Student: A methionine sits on a strand of this target, a Spiribacter restriction endonuclease or one domain of it, with leucines and arginines nearby.
The target is: MTLNQFIRAVKRMYRAYNKMQHQWRVMQTEKHETGEDFEHWVAAQLRKHGWATKVTPARGDNGIDVIAKKNGRVAGIQCKRYTAKVGNKPVQEILAAQAFHELDILAVVTTVGYTPSARELASRTGVMLLLDTQLSRL
The starting nanobody is: QVQLVQSGGGLVQAGGSLRLSCAASVRIALNAILGWYRQAPGKQRELVADIINGRSTNYADSGKGRFTISRDNAKNTVYLQMNRLKPEDTAVYYCHAVSYTGEDDEAWGQGTQVTVSS

Predicted complex (target, then binder):
Amino acid sequence: MTLNQFIRAVKRMYRAYNKMQHQWRVMQTEKHETGEDFEHWVAAQLRKHGWATKVTPARGDNGIDVIAKKNGRVAGIQCKRYTAKVGNKPVQEILAAQAFHELDILAVVTTVGYTPSARELASRTGVMLLLDTQLSRL
Amino acid sequence: QVQLVQSGGGLVQAGGSLRLSCAASVRIALNAILGWYRQAPGKQRELVADIINGRSTNYADSGKGRFTISRDNAKNTVYLQMNRLKPEDTAVYYCHAVSYTGEDDEAWGQGTQVTVSS
Repeated sequence: MTLNQFIRAVKRMYRAYNKMQHQWRVMQTEKHETGEDFEHWVAAQLRKHGWATKVTPARGDNGIDVIAKKNGRVAGIQCKRYTAKVGNKPVQEILAAQAFHELDILAVVTTVGYTPSARELASRTGVMLLLDTQLSRL
Repeated sequence: QVQLVQSGGGLVQAGGSLRLSCAASVRIALNAILGWYRQAPGKQRELVADIINGRSTNYADSGKGRFTISRDNAKNTVYLQMNRLKPEDTAVYYCHAVSYTGEDDEAWGQGTQVTVSS
């Protein structure tokens, strides 16, 4: 290896490192930039874990943002990108949406967390509560 | 803190039946997935059956058509009815619960031996 070859290799490694650091920062800040971006991100994560997914038009599916199918089960998922903990309303919305769909799984996915009242309502009605970091558990 | 206590295992002749029970120490939420796994000597633990919302059931091929999972919400109990048992069904059976509360919560029963003799 010549000195020039070594210098080019070091420069290439440095550029790759900087690119990875930049991409990591972009991923951290743009992960959930909008509600629509969050729905597509959730669908992509579920596909990584073996689900067939469809992101739905907001008006067309009565409060279901993502429909997912795996192992003969159908999940209806409402995605909420909030800056505060999710309350009862999204739980009530996904419950109402089941009237229009044959669902085995009713779920809410958020980035922040859930209030105690949302957890109690979900536990009594069969709605699954997830954080965005827990999609592999679905 | 949820504890799952199992009963109903034992020794049975091939072709026989057993009903496994798994009782929870506290109310099992409707948004939980309840299931049964089994582990034979030298093998990995494998799913046998699970149930969601008291109605959506899933069965591994090894027990399909012979095993039935059910849930009694009033008794906080999940059951596995096993019919037409075969020697290959010999294993330790574990009940399992996963709660979807936005905070990970998972529990396993203590295990019960099922032995099926020829």
How do they meet?

Tutor: Numbering sequentially along each chain, that is target Met128, contacted by all three binder CDR loops. Target Arg73, Arg119 and Arg137 pair with binder acids. Every structure and binding change here is a computed prediction, not a measurement.

Student: I'll compare each design with the best so far, the parent. Binder Thr57 to Glu with Gly102 to Thr: good idea or bad?

Tutor: Bad idea; predicted binding drops sharply. Position 57 only grazes target Arg73 either way. Binder Gly102 and Tyr100 both lose their backbone hydrogen bonds to target Leu129, so this pairing may need glycine's flexibility.

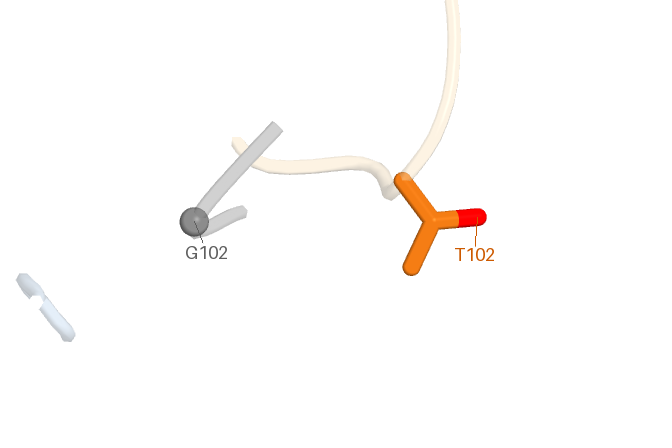
Gly102 to Thr, with the old side chain gray, the new one orange and no target residue, otherwise blue, near enough to draw. Dashes in these pictures mark polar contacts in a single prediction; the discussion ignores those that don't recur across predictions.

Student: Are Arg27 to Tyr, Thr101 to Val, Gly102 to Ser and Asp105 to Glu harmful or helpful?

Tutor: Very harmful, the prediction says. Binder positions 27, 101 and 105 had only faint contacts to lose. The backbone bonds to target Leu129 vanish again, suggesting that even serine is unwelcome at 102.

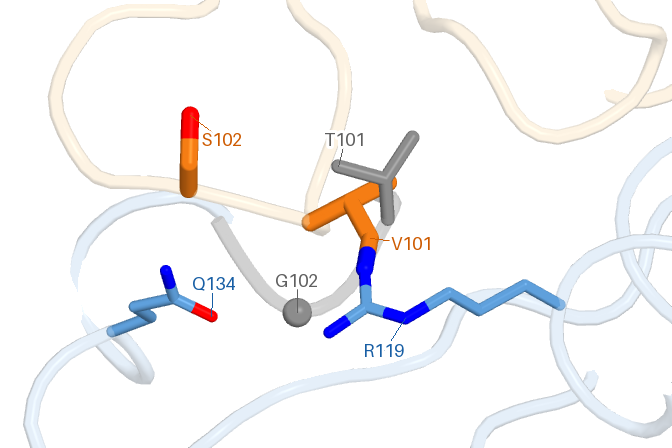
Gly102 to Ser and Thr101 to Val, with target Arg119 and Gln134.

Student: Is the design with Leu30 to Gln, Ile52 to Asp, Tyr100 to Ile and Asp104 to Glu worse at binding?

Tutor: Yes, it is predicted to be far worse, with no reliable placement on the target. In the parent, binder Ile52 and Tyr100 both rest against target Met128. Putting a charge there and removing a ring may cost greasy contact, but the mutations can't be separated.

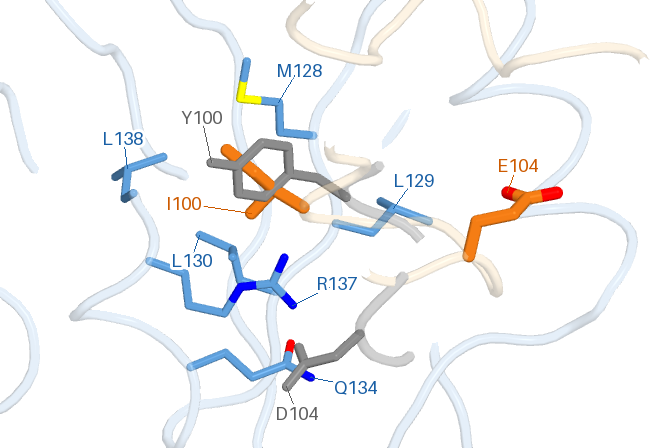
Tyr100 to Ile and Asp104 to Glu on the parent's pose, with target Met128, Leu130, Gln134 and Arg137.

Student: How's binding affected by Tyr100 to Asn with Thr101 to Val?

Tutor: Very negatively, as modelled. The tyrosine lay against target Met128, Leu130 and Arg137, whereas asparagine just brushes target Arg119 and Leu129. Binder Val101 reaches target Leu130, but probably cannot stand in for a ring.

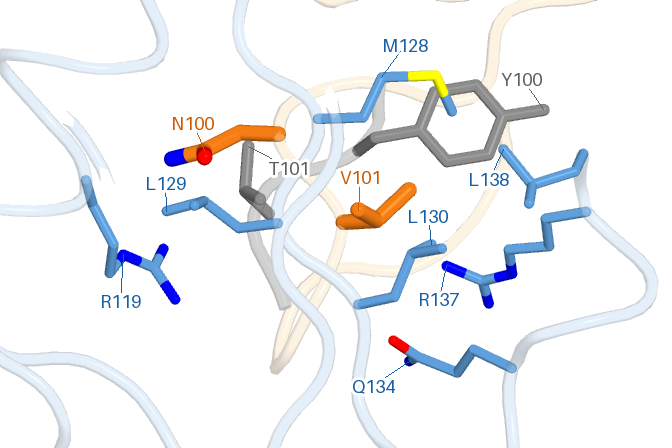
Tyr100 to Asn and Thr101 to Val, with target Met128, Leu130 and Arg137.

Student: Do Thr101 to Leu and Gly102 to Thr make the association less stable?

Tutor: Yes, it is expected to be much less stable. The leucine gains contact with target Ser123, but the backbone pairing with target Leu129 fails, as it has whenever binder Gly102 acquires a side chain.

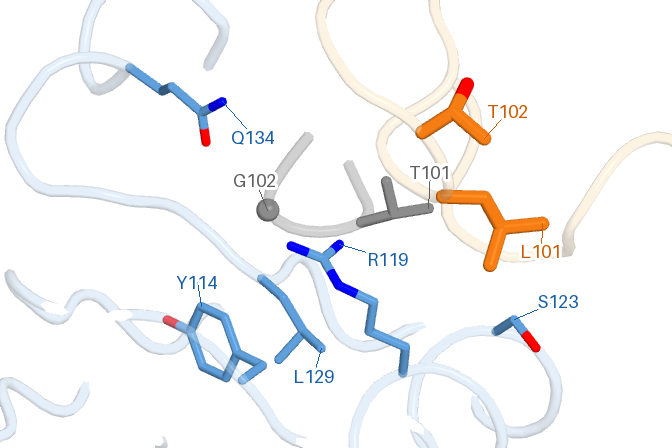
Thr101 to Leu and Gly102 to Thr, with target Arg119, Ser123 and Leu129.

Student: With Asn53 to Leu and Tyr100 to Phe, would binding suffer?

Tutor: No, predicted binding would actually improve, making this the new parent. Phenylalanine gives up tyrosine's hydrogen bond to the target Arg137 backbone, but keeps the ring contacts and adds target Leu138. A plain ring plausibly suits that greasy patch. Binder Leu53 loses asparagine's hold on target Asp104 and Gly126, while binder Arg55 picks up target Gln98, Asp104 and Leu106. Either mutation could be responsible.

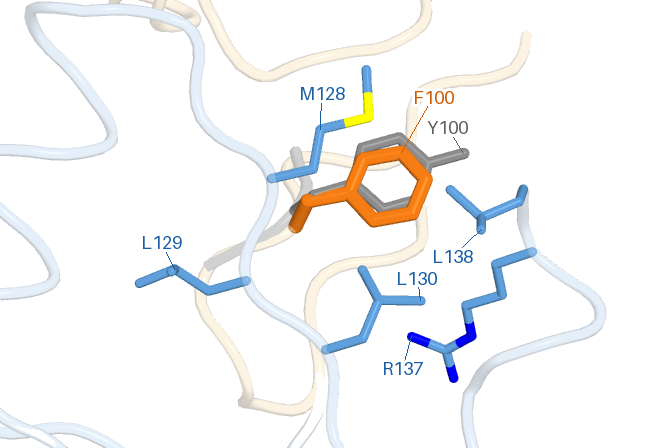
Tyr100 to Phe, with target Met128, Leu130, Arg137 and Leu138.

Student: Ile52 to Trp with Gly102 to Phe: good idea or bad?

Tutor: Bad idea; computed binding plunges, and no trustworthy complex emerges. Tryptophan may be too bulky where isoleucine fitted against target Arg73, Ile105 and Met128, though losing the glycine might be enough alone.

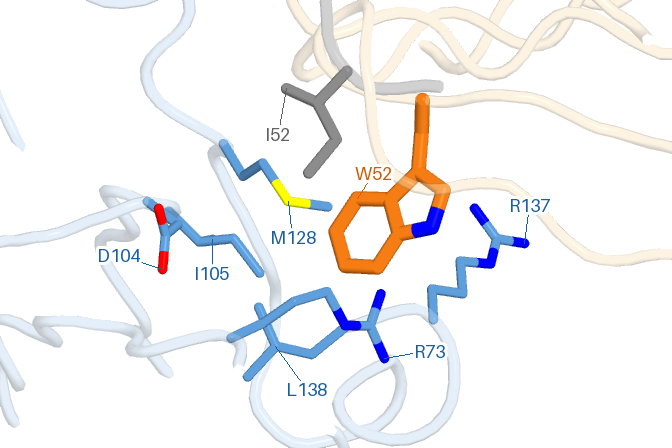
Ile52 to Trp, with target Arg73, Ile105 and Met128.

Student: Are Ser56 to Glu and Phe100 to Glu harmful or helpful?

Tutor: Severely harmful, apparently, and the predicted placement is uncertain. Acids might look attractive near arginines, but binder Ser56, which hydrogen-bonded to target Arg73, also lay against target Asp104, a likely source of repulsion. Binder Glu100 would bring a charge to the greasy patch.

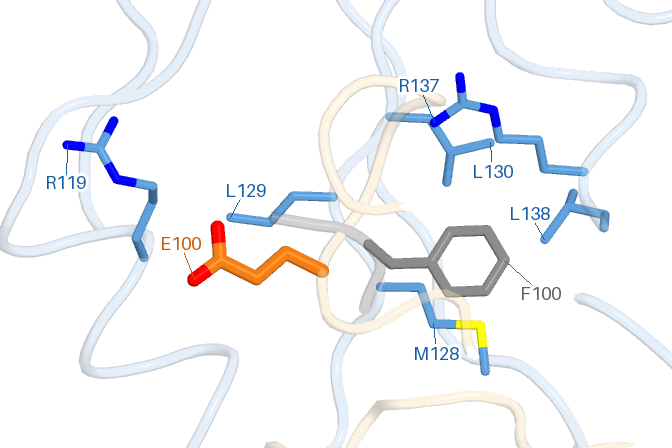
Phe100 to Glu on the parent's pose, with target Met128, Leu130, Arg137 and Leu138.

Student: Is the Ile33 to Arg design worse at binding than the parent?

Tutor: No, it is predicted to be better, and becomes the parent. Isoleucine touched target Met128; arginine instead hydrogen-bonds to the backbone of target Arg137 and Leu138. Its long reach and hydrogen-bond donors seem to outweigh that loss, even as binder Val98 and Glu106 let go of target Arg137. This time a single mutation earns the credit.

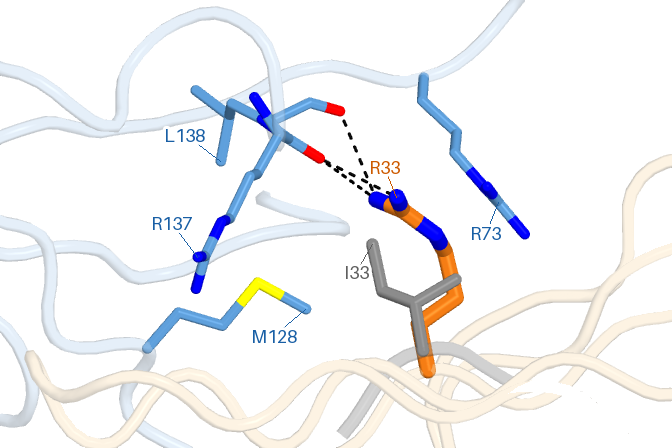
Ile33 to Arg, with target Met128, Arg137 and Leu138.

Student: How's binding affected by Val98 to Leu with Glu103 to Asp?

Tutor: It isn't, really, in the prediction, so the parent stays. Leucine reaches target Arg137, which valine missed. The shorter aspartate loses glutamate's salt bridge to target Arg119 and backbone bonds to target Gln134 and Arg137. Perhaps gain and loss cancel.

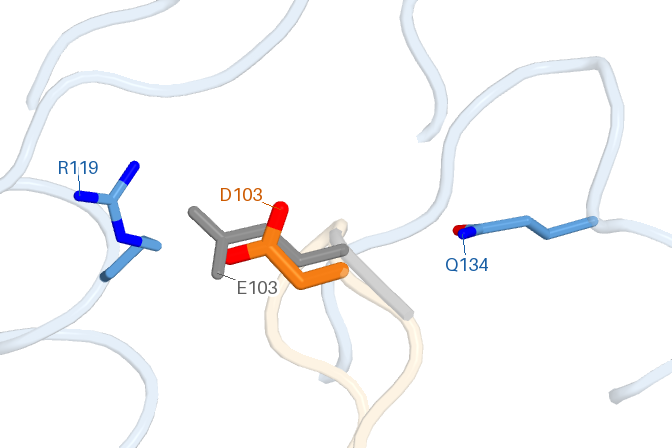
Glu103 to Asp, with target Arg119 and Gln134.

Student: Does Val98 to Leu alone make the association less stable?

Tutor: No, computed stability is about the same, and it isn't kept. Leucine again leans on target Arg137, while binder Asp105 loses its salt bridge there. Since the result is level with or without Glu103 to Asp, the bridge to target Arg119 looks dispensable.

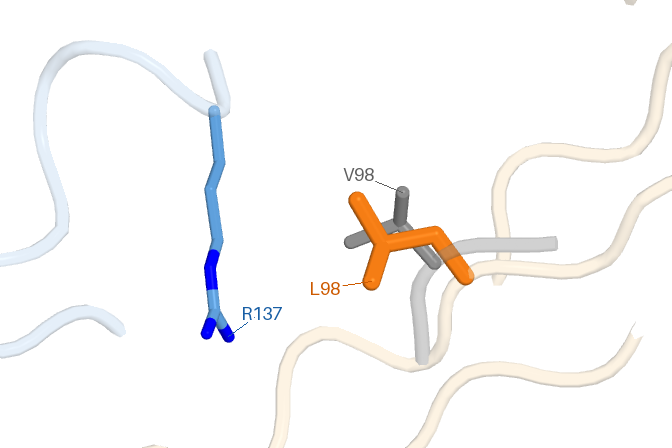
Val98 to Leu, with target Arg137.

Student: With Asp50 to Glu, Ile52 to Val, Arg55 to Trp and Thr57 to Val, would binding suffer?

Tutor: Yes, predicted binding would suffer badly. Binder Glu50 loses aspartate's salt bridge to target Arg73, and Val52 keeps only target Met128, dropping Arg73 and Ile105. Binder Trp55 lacks arginine's hydrogen bonds and merely skims target Asp104; position 57 stays marginal. Side-chain length seems to matter around target Arg73.

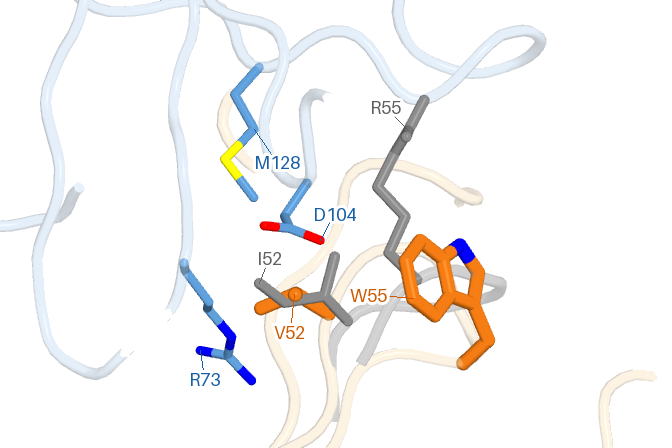
Arg55 to Trp and Ile52 to Val, with target Arg73, Asp104 and Met128.

Student: Asn58 to Tyr with Thr101 to Ser: good idea or bad?

Tutor: Neither, really. Modelled binding holds steady, and the parent stands. Tyrosine settles against target Asn71, which asparagine only grazed, and serine keeps threonine's faint contacts with target Tyr114, Arg119 and Leu129. Both positions look peripheral.

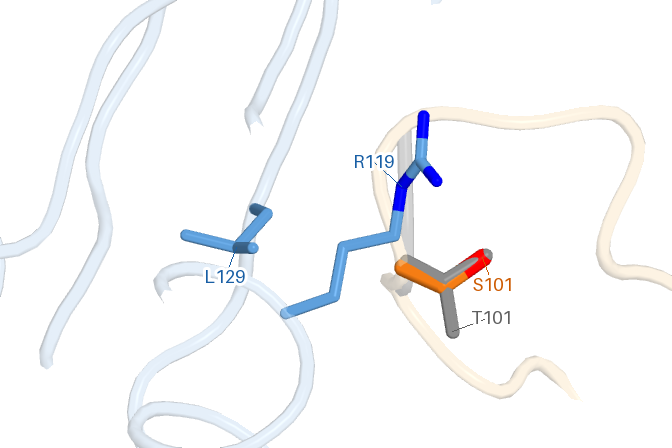
Thr101 to Ser, with target Arg119 and Leu129.

Student: Are Leu53 to Asn, Arg55 to Gly, Val98 to Leu and Glu103 to Asp harmful or helpful?

Tutor: Helpful, the prediction says, and all four carry forward. The last two were neutral earlier, which points to positions 53 and 55 or to the combination. Restored binder Asn53 lightly touches target Asp104, Thr125 and Gly126, while Gly55 gives up all of arginine's contacts. Binder Ile52 gains target Asp104, and binder Leu30 gains target Arg124. Glycine may relax the loop, but the contacts don't clearly explain the gain.

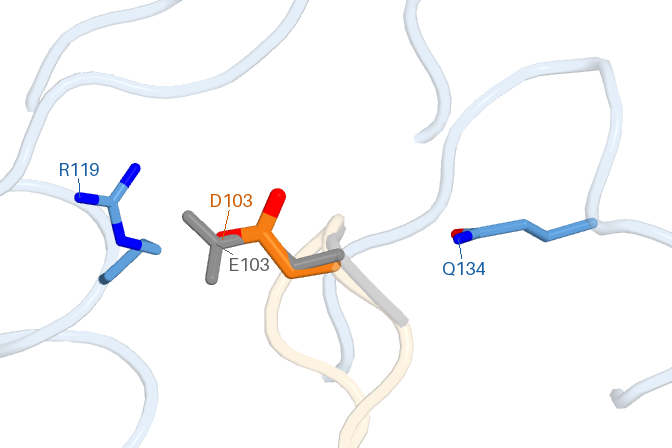
Glu103 to Asp, with target Arg119 and Gln134.

Student: Is the design with Asn58 to Phe, Leu98 to Tyr, Phe100 to Met and Asp103 to Pro worse at binding?

Tutor: Yes, far worse, as computed. Binder Phe58 meets target Asn71 and binder Tyr98 adds a hydrogen bond to target Arg137. But binder Met100, though still against target Met128 and Leu130, loses Arg137, Leu138 and the backbone bond to Leu129. Greasiness alone may not replace a ring. Binder Pro103 leaves the interface and could also distort the loop.

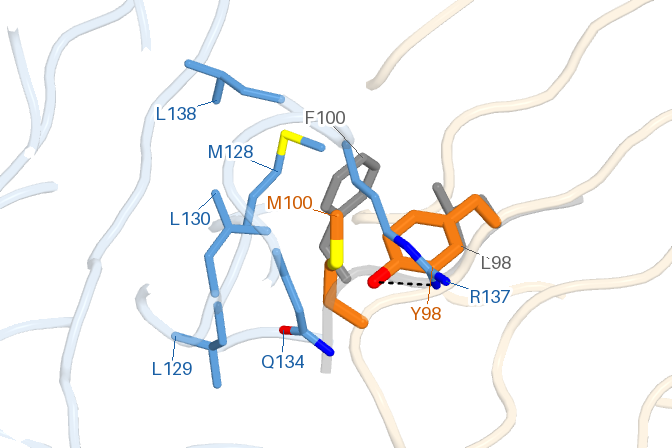
Phe100 to Met and Leu98 to Tyr, with target Met128, Leu130, Arg137 and Leu138.

Student: How's binding affected by Arg27 to Leu, Thr57 to Asp, Asn58 to Tyr and Phe100 to Pro?

Tutor: Very negatively, in the prediction. Proline keeps target Met128 and the Leu129 backbone bond, but loses Leu130, Arg137 and Leu138. Binder Arg33 also comes close to target Arg73, a like charge. Positions 27 and 57 had little contact, and Tyr58 was tolerated before, so the missing ring is the likeliest cause.

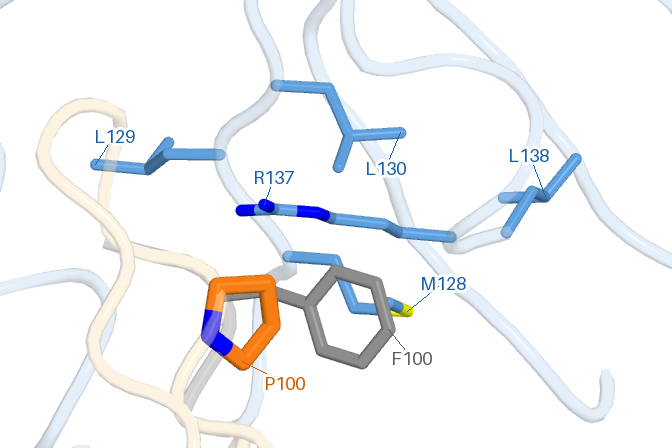
Phe100 to Pro, with target Met128, Leu130, Arg137 and Leu138.

Student: So which design is best overall?

Tutor: The one with Ile33 to Arg, Arg55 to Gly, Val98 to Leu, Tyr100 to Phe and Glu103 to Asp. It is predicted to bind far better than the start, with a confidently modelled interface.
Its sequence is: QVQLVQSGGGLVQAGGSLRLSCAASVRIALNARLGWYRQAPGKQRELVADIINGGSTNYADSGKGRFTISRDNAKNTVYLQMNRLKPEDTAVYYCHALSFTGDDDEAWGQGTQVTVSS

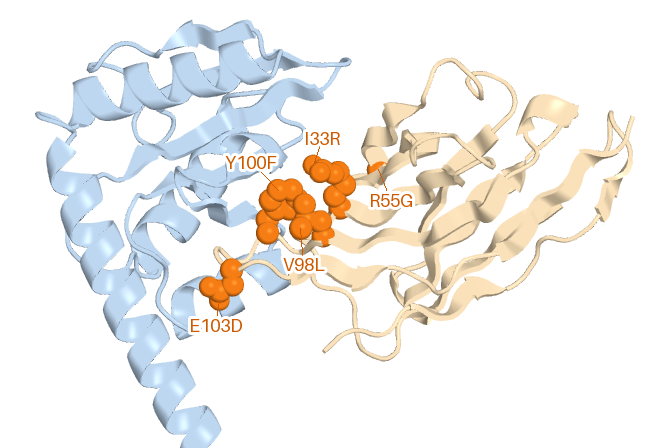
The whole final complex, with the target pale blue, the binder pale orange and side chains that differ from the start as orange spheres.

Student: What does this target want from a binder?

Tutor: The predictions favor an aromatic ring at binder position 100, phenylalanine in the best design, covering target Met128, Leu130, Arg137 and Leu138. They favor glycine at 102, preserving backbone pairing with target Leu129, and arginine at 33 to reach the target Arg137 backbone.

Around target Arg73, they favor keeping binder Asp50 for its salt bridge, mid-sized greasy Ile52 and small polar Ser56. Binder Leu30 and Asn31 hold the backbone of target Ser123 and Val127, and binder Asp104 pairs with target Arg137. Binder positions 58, 98, 101 and 103 tolerate some change.

Avoid non-aromatic residues at 100, any side chain at 102, and resizing or charging 52. Those warnings come from designs with several mutations, so they are inferences from a recurring pattern.